# A Binder for a Receiver Domain, One Mutation at a Time

Target, a response regulator receiver domain-containing protein from Maribacter: MDNNIKVCVIDDDEVFQYTIFHTLQAHKTVDRIISFTDGAEAMTFFKENKDNHSILPDIIFLDVNMPVMDGYKFMDEYIDLIPKITKNITIYILSSSVDLVDFEKTKKIKEVTDYIIKPIRDTQLTKILAEL

Starting binder, a 67-residue minibinder: QPLKGFYRYKITLKSGREFYFEVPKKSSKFKMELKKDSKGQKVLYAYRNGKPMPIWKSNDIEKVEEI

Here is the predicted structure of the unmutated complex.
Amino acid sequence: MDNNIKVCVIDDDEVFQYTIFHTLQAHKTVDRIISFTDGAEAMTFFKENKDNHSILPDIIFLDVNMPVMDGYKFMDEYIDLIPKITKNITIYILSSSVDLVDFEKTKKIKEVTDYIIKPIRDTQLTKILAEL
Amino acid sequence: QPLKGFYRYKITLKSGREFYFEVPKKSSKFKMELKKDSKGQKVLYAYRNGKPMPIWKSNDIEKVEEI
């Protein structure tokens, strides 16, 4: 197993950003955490670095409920970008609750690996990182 | 290599493990700082736009550096 996993977290909730940091740091395979509290800023990063394997993350944890650019709008743009991205990037969508509308929307996005209700448990994260 | 336009912090543990935390500069001012509390326990603080939050309390943290 490679100890160089690069994680990207896109979530406007600062408490969650530091909670997932604390969980991720316990995993020795995690090398780098890139934190975005703004979906539009995260999109700019992916557009600017689409052909740079060393900079691009291996996995994205994406919150759906963000102001300005929510996770669904992010995915709309990201899907158009995927053919230009030279790296296979795993995407998990995060939600704070089981909202039926959000759940149904998430299931329709085939590019998303799975949907997780926050917080991410350590056992869930272990399985996710092992499958990378 | 550091990302252009990002704050980048290297966190080193007593075990020798190193990992990086990166935040874009455009949307916020960001800082990490390792401090000790009144009992001598190491506490890692994160500051976004000057607002402090203790994010990790552990004596396993050796040092935190902006790079």

Every structure and binding effect described here is computed; none has been measured.

The target site has two main parts. One is a helical face running from Glu14 to Gln25, with Tyr18 and Phe21 offering aromatic surface. The other is an exposed strand, Arg32 to Phe36, beside the loop from His27 to Asp31. Glu41 and Phe45 lie at one edge. The binder's second strand pairs with the target strand, while its later strands face the helix. The starting design is the first incumbent, and each mutant is compared with the incumbent of its moment.

## R48K

Binder Arg48 sits on strand 4. Does lysine, which keeps the positive charge, serve as well?

Prediction: this mutant is expected to be a weaker binder, so the incumbent stays. Arg48 packs on target Glu14 and hydrogen-bonds to target Tyr18. Lys48 forms a salt bridge with Glu14 but loses the Tyr18 bond, a loss the new charge pair probably doesn't offset.

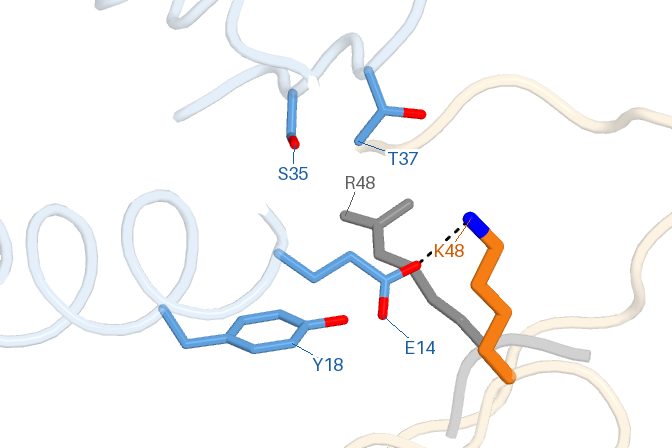
Close-up of R48K, with the old side chain gray, the new one orange and target residues, including Glu14 and Tyr18, blue. These views use one predicted model apiece and draw its polar contacts as dashes; a bond that most other predictions lack is treated as absent in the text.

## Y20F

Binder Tyr20 lies on strand 2. What happens if it loses only its hydroxyl?

Prediction: no real change in binding, and the incumbent stays. Both versions keep backbone pairing with target Asp31 and Ile33; only the packing on target Arg32 goes. The backbone pairing probably matters more here than the hydroxyl.

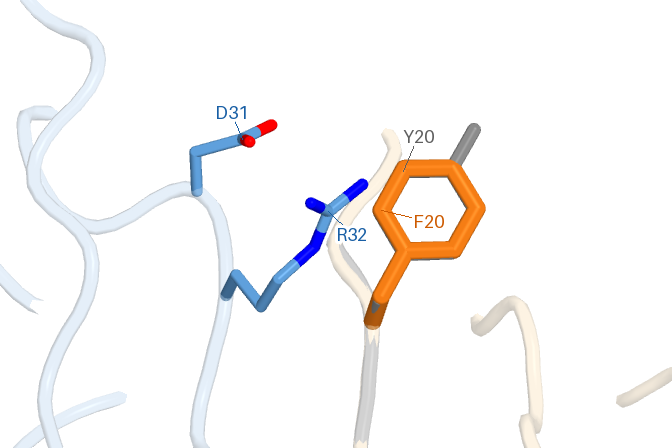
Close-up of Y20F, with target residues Asp31 and Arg32.

## R17W

Binder Arg17 is also on strand 2. Could a large aromatic ring take its place?

Prediction: a loss, and the incumbent stays. Arg17's side chain hydrogen-bonds to the backbone of target Gln25, His27 and Val30. Trp17 packs on target Lys28 and Asp31 but makes none of those bonds, and its added bulk seems a poor substitute for them.

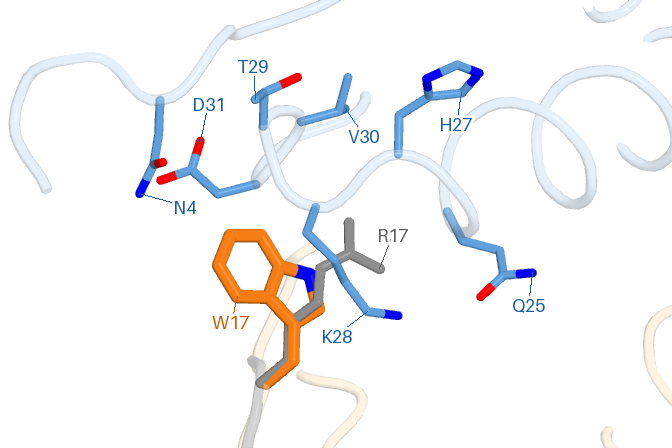
Close-up of R17W, with target residues including Gln25, His27, Lys28 and Val30.

## R17A, E22F, P24V

Three strand 2 mutations arrive together. Does this edge of the binder tolerate smaller and more hydrophobic side chains?

Prediction: this mutant comes out far behind, and the incumbent stays. Ala17 has no steady target contact. Phe22 keeps the backbone pairing with target Ile33 and Ser35 but loses Glu22's salt bridge with target Arg32. Val24 gives up Pro24's packing on target Phe36 and nearly all of that on Glu41. The whole pose shifts too, so no single mutation can be blamed.

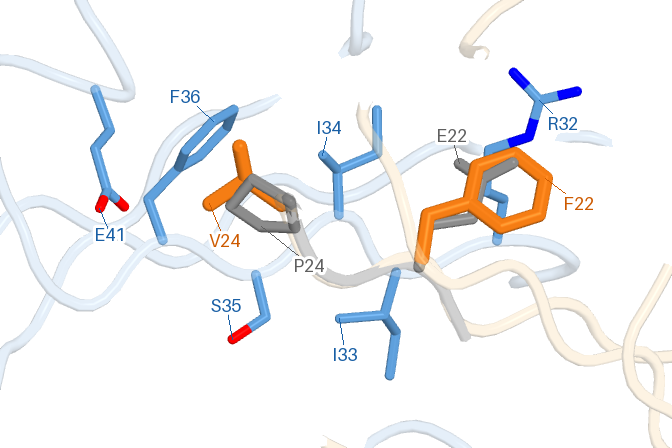
Close-up of E22F and P24V, with target residues including Arg32, Phe36 and Glu41.

## Y20F, F30W, L44F

Y20F returns with two mutations that enlarge side chains on strands 3 and 4. Does more aromatic surface help?

Prediction: binding is badly impaired, and the incumbent stays. Trp30 reaches target Glu14, Gln17 and Thr37 as well as Phe30's partner, Tyr18, and Phe44 still packs on target Phe21. Elsewhere, Arg48 loses its hydrogen bond to Tyr18, and Leu3 and Met53 lose packing. Y20F alone is neutral, so suspicion falls on the other two, perhaps because their bulk disturbs neighbors.

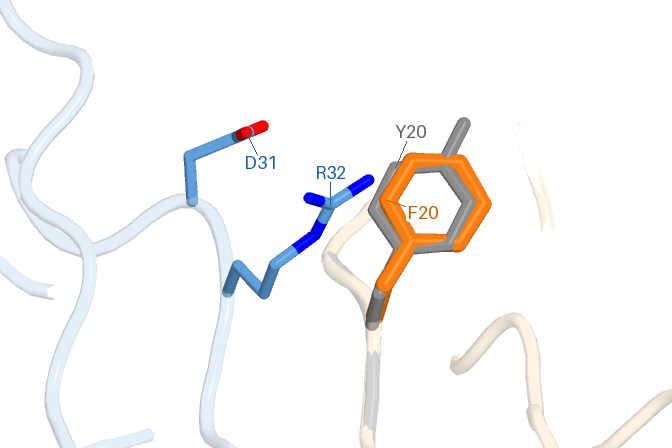
Close-up of Y20F, with target residues Asp31 and Arg32.

## S27R, R48S, W56H

These mutations touch a loop, strand 4 and strand 5. Can polar side chains hold all three places?

Prediction: a large loss, and the incumbent stays. Ser27 hydrogen-bonds to target Glu41, while Arg27 has no steady contact. Ser48 bonds to Glu14 but not Tyr18. His56 bonds to target His22 and Gln25 yet gives up Trp56's packing on Phe21. Losing aromatic surface may contribute, but the three effects can't be separated.

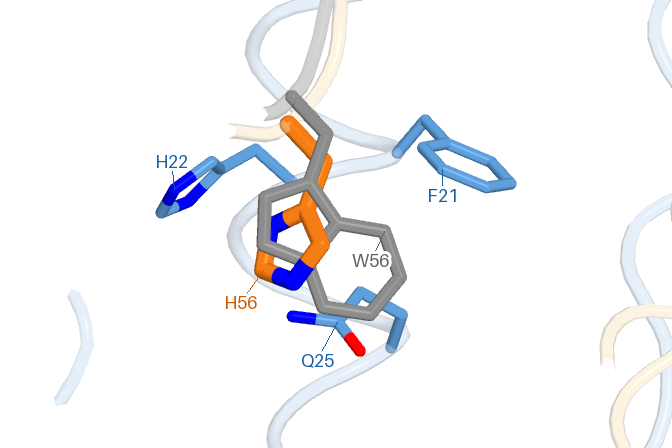
Close-up of W56H, with target residues Phe21, His22 and Gln25.

## Y20N, A46Y, R48L

Two strand 4 side chains become larger or greasier, and Tyr20 becomes asparagine. Is the extra contact worth having?

Prediction: the mutant is expected to be a weaker binder, and the incumbent stays. Tyr46 packs on target Tyr18 and Phe21, where Ala46 touches only Tyr18. Leu48 packs on Glu14, Gln17 and Thr37 but can't hydrogen-bond to Tyr18. Asn20 keeps its backbone pairing. The lost polar bond may outweigh the added packing, though the mix leaves this open.

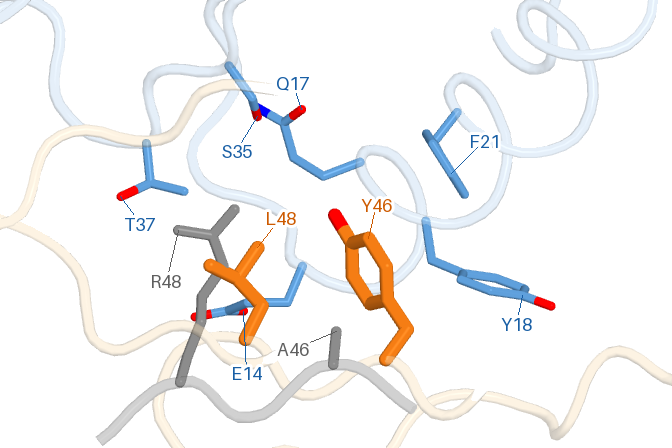
Close-up of R48L and A46Y, with target residues including Glu14, Gln17, Tyr18 and Phe21.

## F21Y

Binder Phe21 sits mid-strand 2. What does adding one hydroxyl do?

Prediction: a gain, and this mutant becomes the incumbent, carrying Tyr21 forward. The ring still packs on target Phe21, Ile33 and Ser35, and the side chain now hydrogen-bonds to Ser35. A polar bond added without losing the aromatic packing is the likely reason.

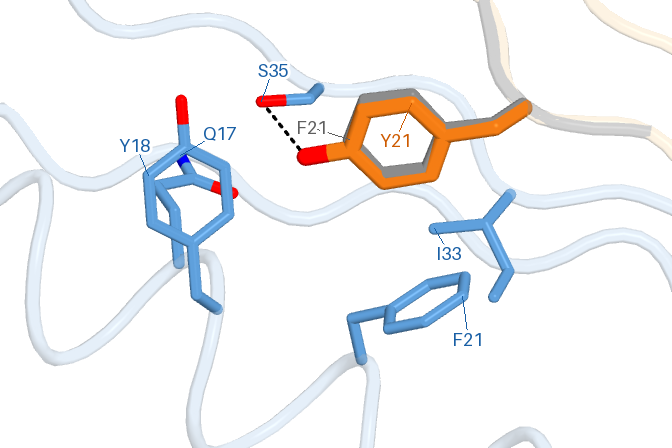
Close-up of F21Y, with target residues including Phe21, Ile33 and Ser35.

## R17L, M32R, I55L

On the new incumbent, strands 2, 3 and 5 each change. Can leucine replace Arg17 in this company?

Prediction: this mutant falls far behind, and the incumbent stays. Leu17 keeps packing on target Lys28 but loses all the side chain's bonds to the target backbone. Arg32 swaps packing on target Phe21 for a salt bridge with Glu14, and Leu55 no longer packs on Phe21. The pose shifts, and Tyr21's bond to Ser35 disappears. Losing Arg17's bonds fits the result but isn't isolated.

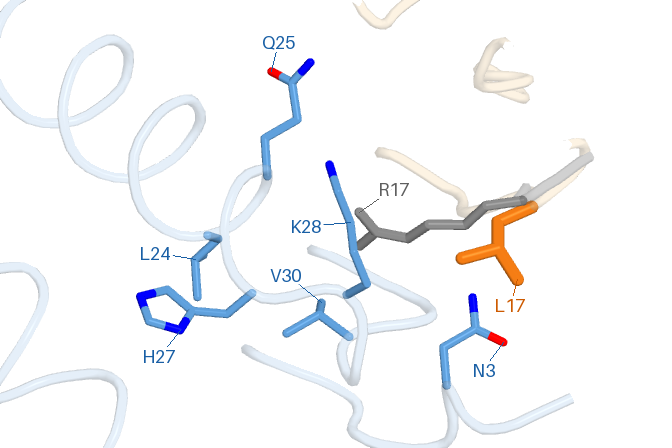
Close-up of R17L, with target residues including Gln25, His27, Lys28 and Val30.

## F19R, P24Q, S27V

Here two strand 2 positions turn polar and the loop serine turns hydrophobic. Do new hydrogen bonds pay their way?

Prediction: binding is heavily impaired, and the incumbent stays. Arg19 bonds to the backbone of target Gln25, His27 and Val30, but Arg17 loses its own bond to Gln25, so the two arginines may compete. Gln24 adds bonds near target Ser35 and Thr37, while Val27 loses the one to Glu41. The separate shares are unknown.

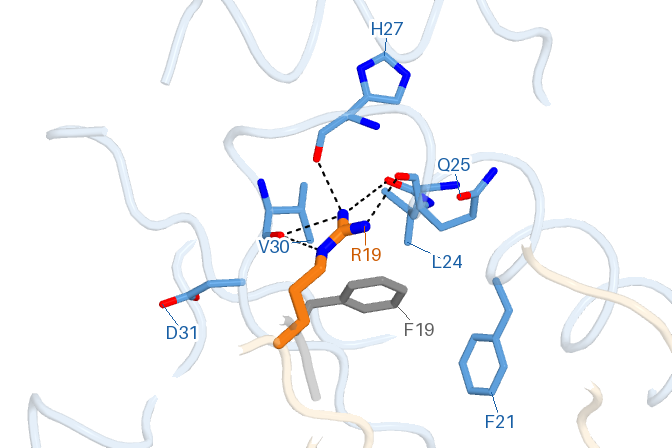
Close-up of F19R, with target residues including Phe21, Gln25, His27 and Val30.

## F6L, S27L, L44M

Strand 1, the loop and strand 4 change together. Are these hydrophobic side chains interchangeable?

Prediction: a large loss, and the incumbent stays. Leu6 still packs on target Phe36 and Phe45 and adds Ile34. Leu27 loses the bond to Glu41, and Met44 loses Leu44's packing on Phe21. Arg48's bond to Tyr18 also goes. The trouble seems to lie beyond position 6, but the mixture can't prove it.

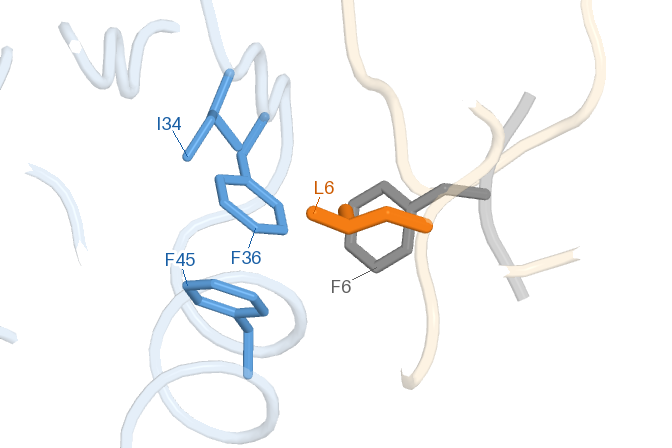
Close-up of F6L, with target residues Ile34, Phe36 and Phe45.

## F19L

Binder Phe19 is on strand 2. Does it need to be aromatic?

Prediction: binding stays about level, and the incumbent keeps Phe19. Phe19 packs on target Phe21, Gln25 and Asp31; Leu19 keeps these and adds Val30 and Ile33, while Met32 loses its packing on Phe21. These changes may roughly cancel.

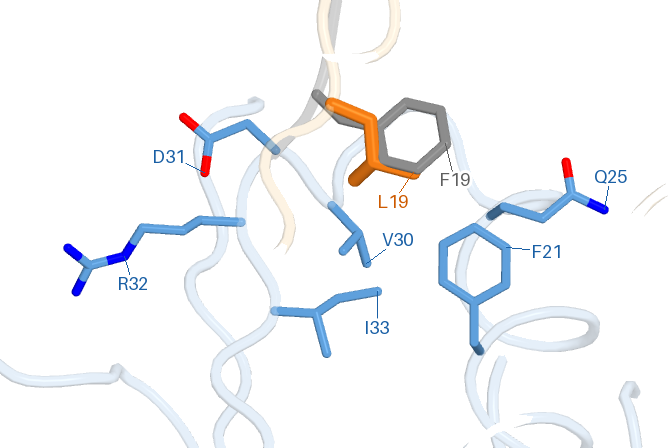
Close-up of F19L, with target residues including Phe21, Gln25, Val30 and Ile33.

## Q41I

Binder Gln41 is on strand 4. Does a hydrophobic side chain here change anything?

Prediction: essentially no difference, and the incumbent stays. Neither Gln41 nor Ile41 has a steady target contact, which probably explains the flat result.

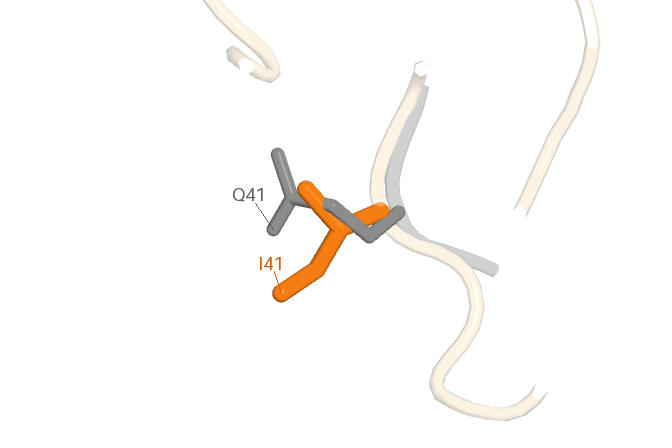
Close-up of Q41I, with no target residue close enough to be drawn.

## E22D, V23I, A46H

Glu22 becomes shorter but keeps its charge, as two neighbors in the fold grow. Is that a gentle set of changes?

Prediction: the mutant is expected to be a much weaker binder, and the incumbent stays. Asp22 keeps the salt bridge with target Arg32, Ile23 still only grazes Ser35, and His46 adds a hydrogen bond to Tyr18. Arg48, however, loses its bonds to Tyr18 and Ser35. That may contribute, but the contacts don't fully explain so large a drop.

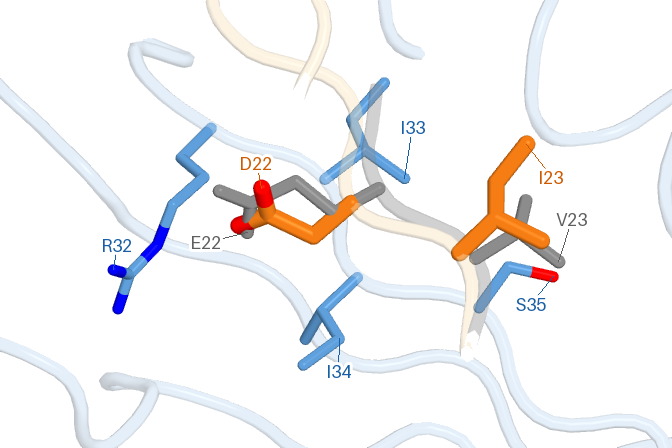
Close-up of E22D and V23I, with target residues Arg32, Ile33, Ile34 and Ser35.

## E22L, S27N, M32S

Now Glu22 loses its charge, while the loop and strand 3 also change. Can packing alone hold Arg32?

Prediction: a large loss, and the incumbent stays. Leu22 still packs on target Arg32 and Ile34 but has no salt bridge. Asn27 exchanges Glu41 for Thr37, and Ser32 drops Met32's packing on Phe21. An unpaired charge on Arg32 is one plausible cost among several.

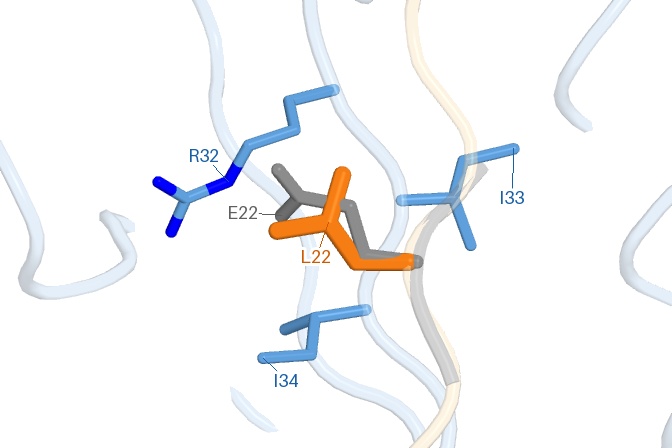
Close-up of E22L, with target residues Arg32, Ile33 and Ile34.

## F19H, E22D, I55V

Three side chains shrink or turn more polar on strands 2 and 5. Does the interface absorb that?

Prediction: this mutant comes out behind, and the incumbent stays. His19 hydrogen-bonds to target Gln25 but loses packing on Phe21. Asp22 and Val55 keep their predecessors' contacts, while Arg48 loses its bond to Ser35. Reduced hydrophobic contact at position 19 may matter, but it isn't tested alone.

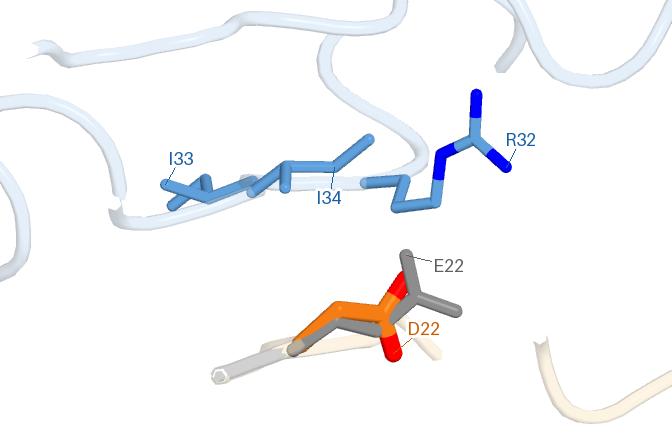
Close-up of E22D, with target residues Arg32, Ile33 and Ile34.

## R17L, S27K, R48T

Leucine returns at position 17, alongside changes in the loop and strand 4. Do new partners rescue it?

Prediction: binding is severely impaired, and the incumbent stays. Leu17 packs on target Met1, Asn3 and Lys28 but again lacks the backbone bonds. Lys27 trades Glu41 for a salt bridge with target Asp38. Thr48 keeps a bond to Tyr18 but not to Ser35. Lost polar bonds are the common thread, with no single culprit.

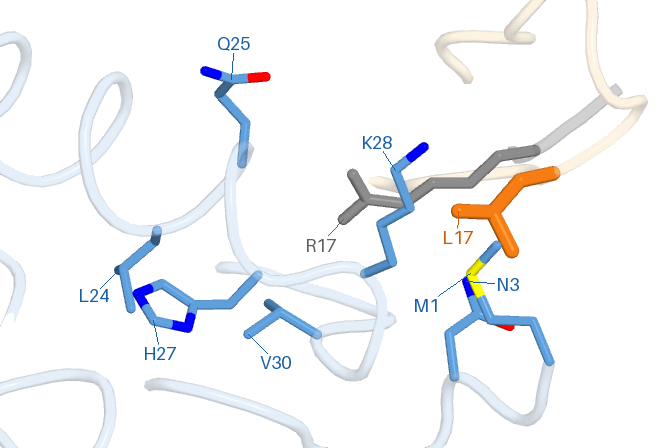
Close-up of R17L, with target residues including Met1, Asn3, Gln25 and Lys28.

## R8T, F19L, N49D

F19L comes back with mutations on strand 1 and in a loop. Does the company change its result?

Prediction: the mutant comes out ahead and becomes the incumbent, carrying all three mutations alongside Tyr21. Leu19 again gains packing on target Val30 and Ile33. Positions 8 and 49 have no steady target contact before or after. Since F19L alone is neutral, the contacts don't explain the gain.

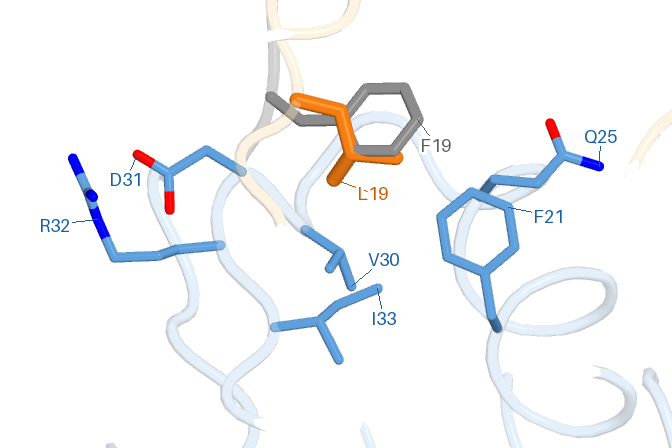
Close-up of F19L, with target residues including Phe21, Gln25, Val30 and Ile33.

## The Best Design

The overall best carries R8T, F19L, F21Y and N49D, and is predicted to bind far better than the starting design: QPLKGFYTYKITLKSGRELYYEVPKKSSKFKMELKKDSKGQKVLYAYRDGKPMPIWKSNDIEKVEEI

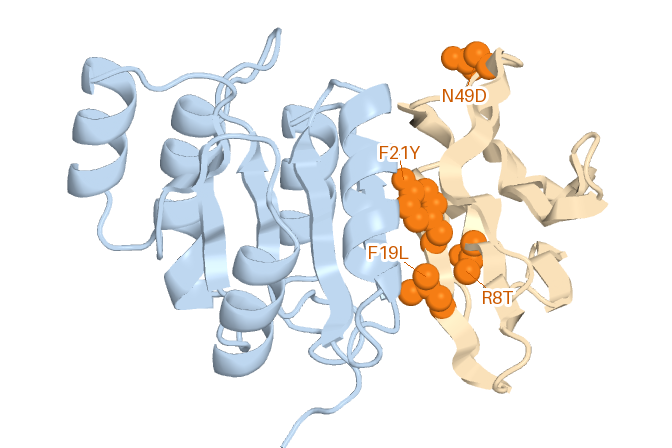
The whole final complex, with the target pale blue, the binder pale orange and the side chains that differ from the start shown as orange spheres.

## What This Target Wants From a Binder

The predictions favor a second strand that pairs with the target's Asp31 to Ser35 backbone and carries the right side chains. Position 17 wants arginine, to hydrogen-bond to the loop backbone; tryptophan fails alone, and alanine and leucine appear only in losing mixtures. Position 21 wants tyrosine, which joins aromatic packing to a bond with Ser35. Position 19 accepts phenylalanine or leucine, and position 20 can lose its hydroxyl at no predicted cost.

Glutamate at 22 suits Arg32, though its replacements are never tested alone. On strand 4, arginine at 48 is favored over lysine, apparently for its bond to Tyr18. Toward the helix, Leu44, Ile55 and Trp56 supply hydrophobic surface around Phe21; keeping them is prudent rather than proven.

Avoid trading Arg17's or Arg48's hydrogen bonds for bulk or grease. Be wary of replacing Ser27 near Glu41: every mutant that does so falls far behind, but always with other mutations. Extra contacts alone are no guarantee of a predicted gain.